# Side-chain changes in a minibinder against a thioredoxin-like protein

The target was a thioredoxin-like protein from Poaceae.

Target sequence: MAHHVEHLHSAEAVDEAIFGAVETDRVVVVRFSQSAHADCLRVDAAMAVVAEHVGPVAALYAVDTKEVQDFNVMYDLHERPCTVMFLYGNLYVNVRGPCSRDDIVWAAYSGDDFVGIVTAVHERARAGRRIVDLRGLL

Starting minibinder sequence: MTKEELLKALKEAVKPFGKNVVFLTNSGGSRLVFNIYDPDDPEKNIGNYELIISDEDLLDLIERLKKAKNVDEVIKAIKEKLEEIKSR

Folding the sequences together gives this model.
């Protein structure tokens, strides 16, 4: 079975992606961004590598924040051109960047980096852990 | 209050607890999932609570959360609101 990034076009579809995967053994990865932004295109390319290499353990979604605006304020999506969220069984997995702040410039990470991140999220979340620290991982 | 204002108020109410109190909500703000972690062991999940909640009940929950002094009081407020909602 082919694995790919599924583009979501409604608030209801995003709700189902986030809250409908409770009983799967897959990491839900949602990229929120303006689809035409160069940073978004780089993240999309990285997510395609994830689908190719570890697709069975990830459910990959892309959301255009102009098309689906319902989450913009709640998730502070206006502050960055691209935001990536990770969830497992409705548990938000906190991926920590290389500094004391949680701000991550996702476009700076390669497809191989993303494969490593998704793999680590899957392994730790299945073990009941909620934090993945990129400093120790990448 | 608008739904957007309510959700922003909820974010502010839980902000003092940092990453030990995390919530998710659906697009309409009617479903909340709280993930609560132990301040003494930040990796330890100590509560997960799902609420189907009206704007009125959400406003009430926010007011209780503003008064919470620690994570245990956050849990107490959430559980009490859950029980009140389920008892109707």
């Amino acid at each position: 079975m082919a694995h790919h990034v599924e583009h979501l076009h409604s608030a209801e579809a995003v709700d189902e992606a986030i809250f409908g995967a409770v009983e799967t053994d897959r990491v839900v990865v949602v990229r929120f961004s303006q689809s035409a932004h160069a940073d978004c295109l780089r993240v999309d390319a990285a997510m395609a590598v994830v689908a190719e290499h570890v697709g069975p353990v990830a459910a990959l979604y892309a959301v255009d924040t102009k098309e689906v605006q319902d989450f913009n304020v709640m998730y502070d999506l206006h502050e960055r051109p691209c935001t990536v969220m990770f969830l497992y069984g409705n548990l938000y997995v906190n991926v920590r960047g290389p500094c004391s702040r949680d701000d991550i410039v996702w476009a700076a990470y390669s497809g191989d980096d993303f494969v490593g991140i998704v793999t680590a999220v899957h392994e730790r979340a299945r073990a009941g852990r909620r934090i993945v620290d990129l400093r120790g991982l990448l | 209050m608008t739904k957007e204002e309510l959700l922003k108020a909820l974010k502010e109410a839980v902000k003092p607890f940092g990453k030990n109190v995390v919530f998710l909500t659906n697009s309409g703000g009617s479903r909340l999932v709280f993930n609560i972690y132990d301040p003494d062991d930040p990796e330890k999940n100590i509560g997960n609570y799902e609420l189907i909640i009206s704007d009125e009940d959400l406003l009430d929950l926010i007011e209780r959360l503003k008064k919470a002094k620690n994570v245990d009081e956050v849990i107490k407020a959430i559980k009490e609101k859950l029980e009140e909602i389920k008892s109707r």

The structures and binding effects described here came from computational prediction, and none was measured.

## 1. E43D

With the starting design as the template, E43D kept predicted affinity at baseline. In a binder loop, E43 had rested against target R129 and I131. The shorter aspartate added salt bridges to target R124 and R129 and hydrogen bonds to the backbone of R130 and I131. These richer contacts brought no evident benefit, and the change was not kept.

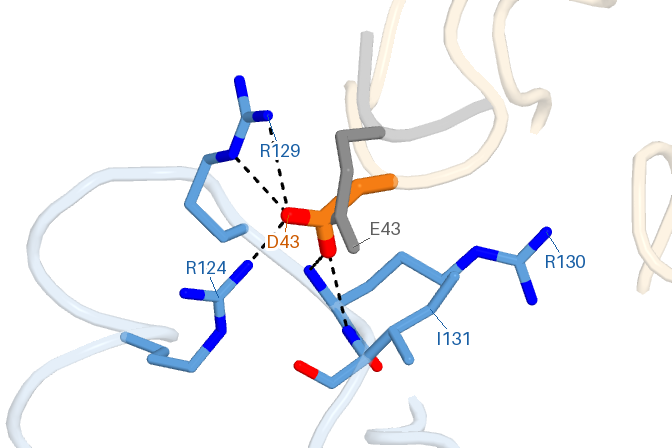
E43D beside target R124, R129, R130 and I131, with the old side chain gray, the new one orange and target residues blue. In every panel, a dashed line is a polar contact in that particular model; only those that persist from model to model count as bonds in the text.

## 2. E43S

After E43S, modelled binding remained comparable. Serine gave up the contact with target R129 and only grazed I131, while binder Y37 reached that isoleucine. This suggested that the template depended little on the side chain at position 43, and glutamate stayed.

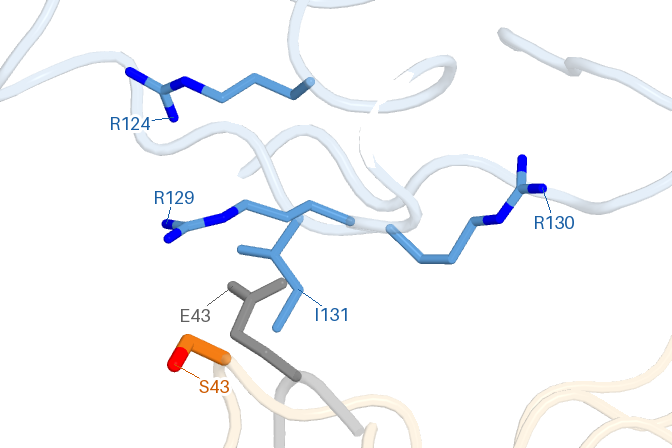
E43S near target R124, R129, R130 and I131.

## 3. K19R/R31I

The K19R/R31I change was predicted to be neutral for binding. Binder loop residue K19 had touched target N94 and paired with D102, close to the like-charged R96. Arginine lay against target R101 instead, but kept the backbone hydrogen bond to R130. On the binder's second strand, I31 lost the contact R31 had made with target F19. Neither change was adopted.

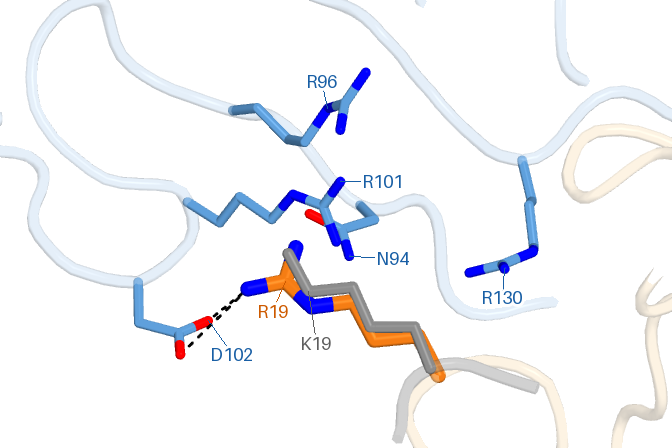
K19R among target N94, R96, R101, D102 and R130.

## 4. K19R/S27K

Relative to the template, K19R/S27K was expected to be detrimental to binding. Binder loop residue S27 had nestled among target A11, D70 and F71 and hydrogen-bonded to D15. This candidate could not be placed reliably, so its contacts were unknown and it was dropped. Lysine may have been too long for the site, though neither change was tested alone.

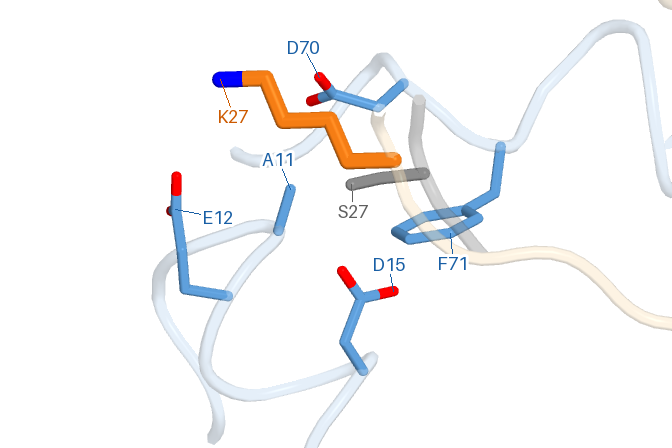
S27K with target A11, E12, D15, D70 and F71.

## 5. N26K

Against the template, N26K lowered predicted affinity and was set aside. In the same binder loop, N26 had only brushed target D15, F19, F71 and M74. Those faint contacts did not explain the loss, and the candidate's position on the target was too uncertain to interpret.

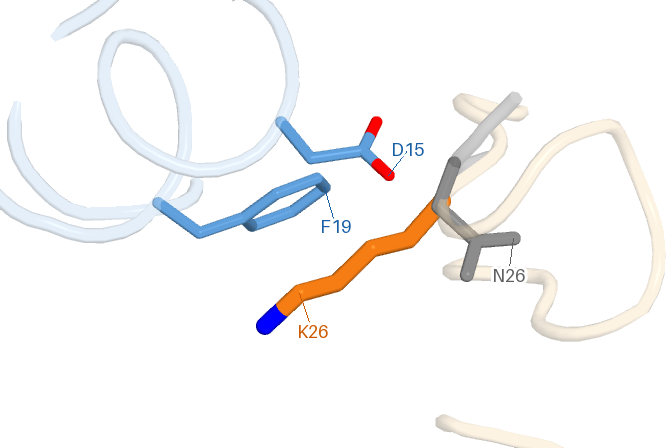
N26K next to target D15 and F19.

## 6. L24W

Computed binding improved after L24W. On the binder's first strand, leucine had met target F19, L87 and Y92. Tryptophan held those contacts and extended to target Y75 and N90, while binder N35 and N48 also engaged that asparagine. The broad indole ring probably covered this largely hydrophobic patch more fully. This candidate became the template.

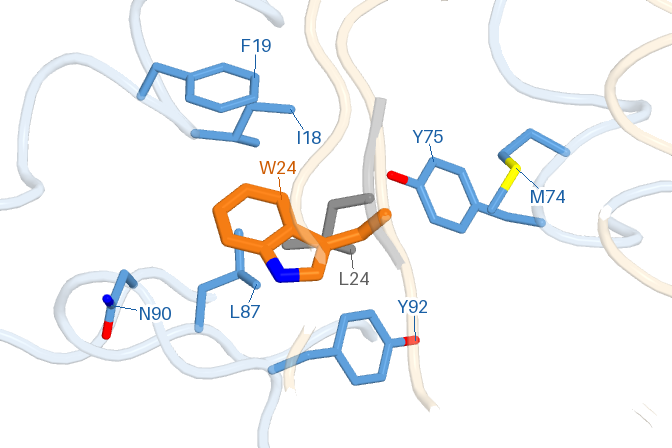
L24W among target I18, F19, M74, Y75, L87, N90 and Y92.

## 7. Y37G

The Y37G change greatly helped predicted binding. On the binder's second strand, tyrosine had leaned on target L91 and R130, whereas glycine scarcely reached R130. Nearby, binder D41 gained a salt bridge to target R129, and binder E43 now bonded to the backbone of target R130 through its own backbone instead of its side chain. Removing the ring plausibly let the binder and target loops settle together. Y37G joined L24W in the template.

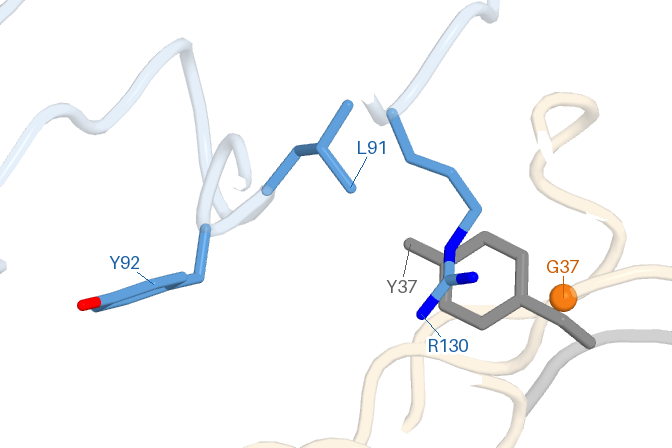
Y37G facing target L91, Y92 and R130.

## 8. N35E

N35E was predicted to be strongly detrimental to binding compared with the new template. N35, on the binder's second strand, had hydrogen-bonded to the backbone of target N90 and Y92. Glutamate kept the Y92 bond and gained a salt bridge to target R130, but lost the N90 bond, perhaps because a carboxylate lacks the amide's hydrogen-bond donor. Binder E43 also lost its salt bridge to target R129. Asparagine stayed.

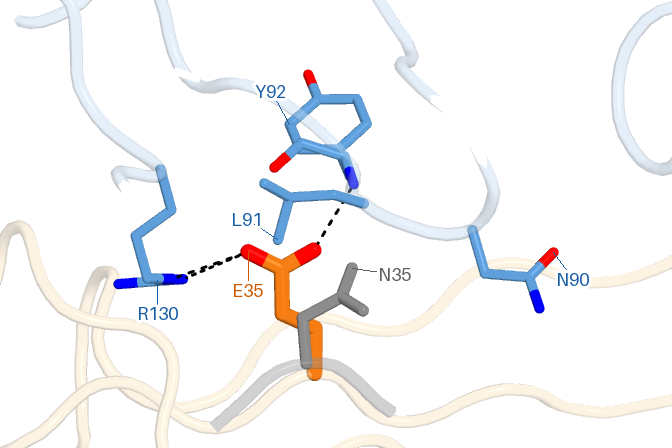
N35E beside target N90, L91, Y92 and R130.

## 9. N35E/G37P

With the template as the baseline, N35E/G37P sharply lowered modelled affinity. Binder E35 again lacked the bond to target N90, and proline, like glycine, only skimmed target R130. Binder K19 lost its backbone bond to that arginine, and binder V33 left target F19. Since N35E alone had already been costly, proline's own effect remained unclear. The pair was discarded.

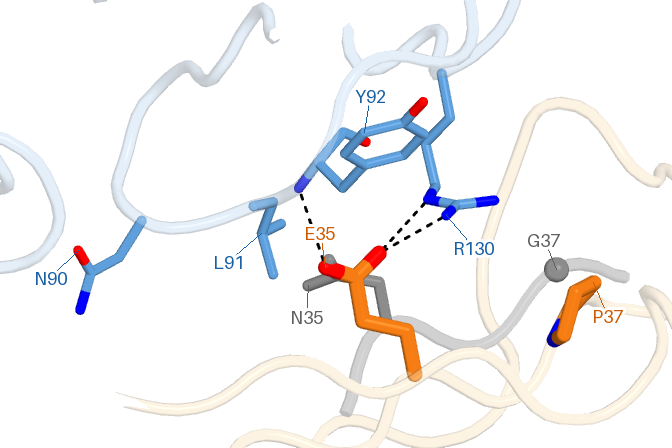
N35E/G37P with target N90, L91, Y92 and R130.

## 10. K8Q

Predicted binding remained comparable after K8Q. On the binder's first helix, lysine had made only glancing contact with target V73, and glutamine made no lasting contact. The position appeared peripheral, and the template was unchanged.

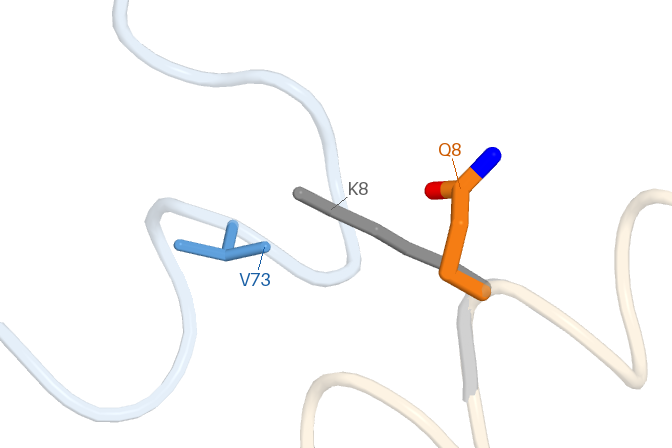
K8Q near target V73.

## 11. F23I/E43D

The F23I/E43D change helped computed binding, and both substitutions entered the template. On the binder's first strand, F23 had lacked a stable target contact, but I23 reached target M74, as did binder T25. Binder D43 added a salt bridge to target R124 and hydrogen bonds to the backbone of R130 and I131, its short acidic side chain apparently suiting this basic region. E43D alone had been neutral, but on an earlier template, so neither change could take sole credit.

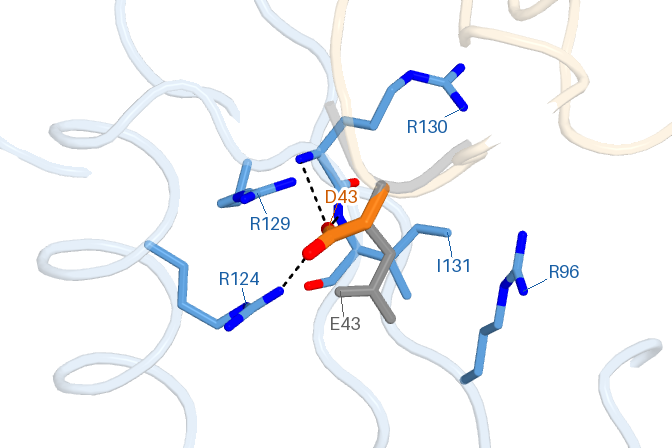
E43D with target R96, R124, R129, R130 and I131.

## 12. S27V/N48H

Relative to the template, S27V/N48H was expected to be highly detrimental to binding. Binder V27 kept serine's neighbors and the backbone bond to target D15, but had no hydroxyl for the side-chain bond. On the binder's third strand, N48 had rested on target N90, whereas histidine only brushed N90 and L91. Either loss could have mattered, and neither change was kept.

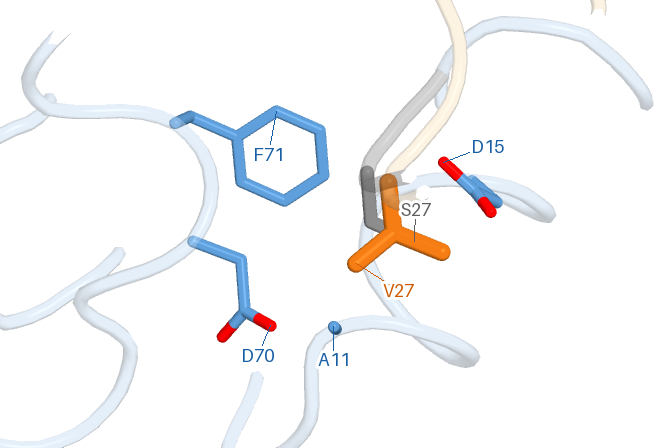
S27V among target A11, D15, D70 and F71.

## 13. K19E/N45H

K19E/N45H left predicted affinity at the template's level. Binder E19 gained a salt bridge to target R96 and retained its backbone bond to R130. At binder loop position 45, histidine stayed at the fringe of target L91, G128 and R130, as asparagine had. The charge at binder position 19 seemed to matter little, and the template stood.

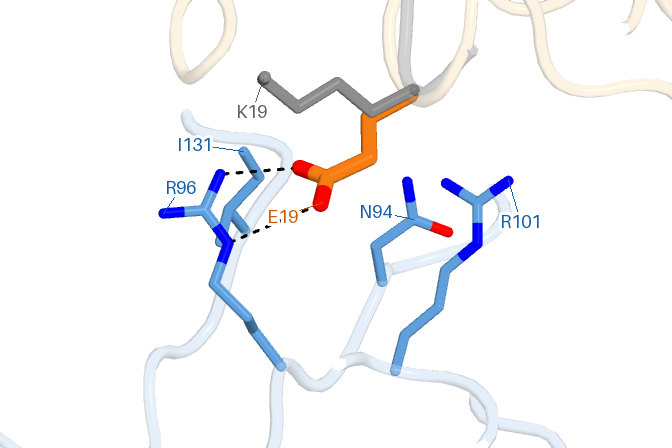
K19E near target N94, R96, R101 and I131.

## 14. S27L

Modelled binding deteriorated severely after S27L. Leucine still touched target A11 and D70, but lost F71 and both the backbone and side-chain hydrogen bonds to D15. This single change pointed to a tight site suited to a small polar residue, and serine was retained.

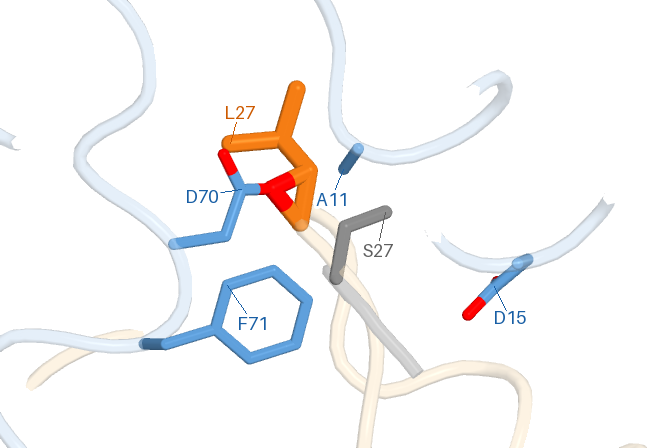
S27L beside target A11, D15, D70 and F71.

## 15. N35Y

The N35Y change badly hurt predicted binding and was rejected. Tyrosine lay against target N90, L91 and Y92 and kept the bond to N90, but the hydrogen bonds to Y92 and R130 disappeared. Binder W24 also lost contact with target N90. Together with N35E, this suggested that asparagine's compact amide mattered because it bonded to the target backbone at N90 and Y92 at once.

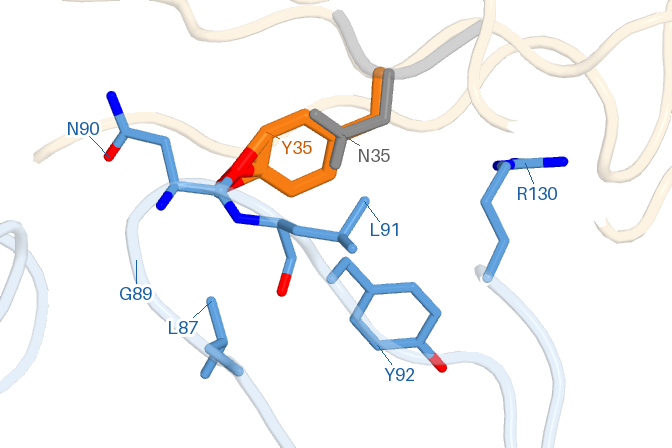
N35Y with target L87, G89, N90, L91, Y92 and R130.

## 16. S27Q/D43E

S27Q/D43E was predicted to be very detrimental to binding relative to the template, and was not adopted. Binder Q27 preserved serine's contacts, including the hydrogen bonds to target D15. Binder E43 lost the salt bridges to target R124 and R129 and the side-chain bonds to the backbone of R130 and I131. Those losses may have contributed, but position 43 had been tolerant in the starting design, and glutamine's bulk could have carried a cost that the contacts did not show.

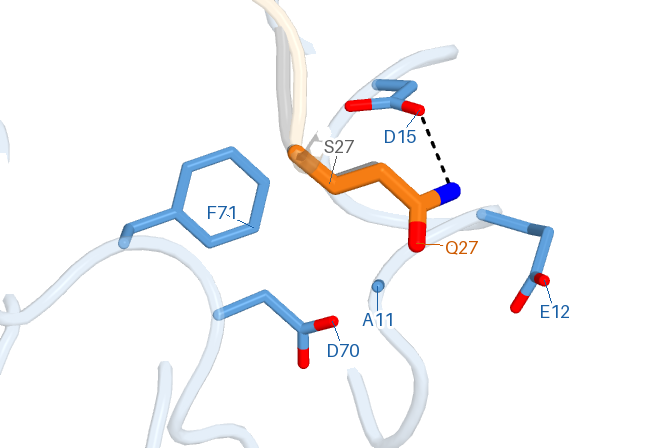
S27Q among target A11, E12, D15, D70 and F71.

## The resulting design

The best design was candidate 11, carrying F23I/L24W/Y37G/E43D. Its predicted binding was far better than that of the starting design, and its interface was modelled with confidence.

Final sequence: MTKEELLKALKEAVKPFGKNVVIWTNSGGSRLVFNIGDPDDPDKNIGNYELIISDEDLLDLIERLKKAKNVDEVIKAIKEKLEEIKSR

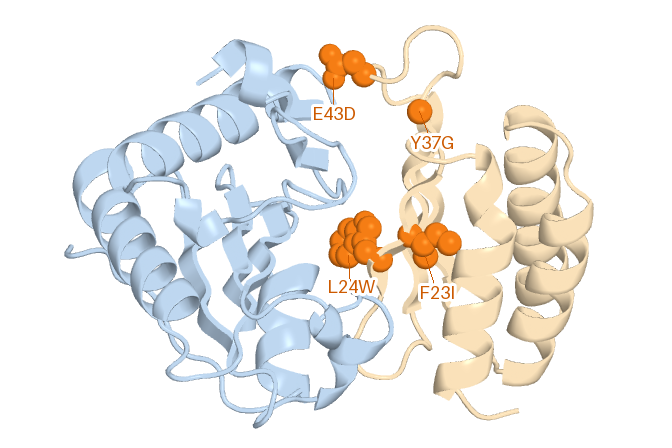
The final complex, with the target pale blue, the binder pale orange and the side chains that differ from the start as orange spheres.

## What this target wants from a binder

The predictions favored a large aromatic residue at binder position 24, covering target F19, Y75, L87 and Y92. They preferred serine at 27, hydrogen-bonded to target D15, and asparagine at 35, spanning the backbone of target N90 and Y92. Glycine at 37 far outperformed tyrosine, probably by making room for the binder loop to meet target R129 and R130. Isoleucine at 23, against target M74, and aspartate at 43, facing target R124 and R129, were favored as a pair. Binder positions 8 and 19 appeared more permissive.

The predictions argued against replacing binder S27 or N35, since every candidate that did so fared worse, and against lysine at 26. They also gave little reason to pursue salt bridges for their own sake, as new ones appeared in better, unchanged and worse candidates alike. Close fit and intact hydrogen bonds seemed the better guides to predicted binding.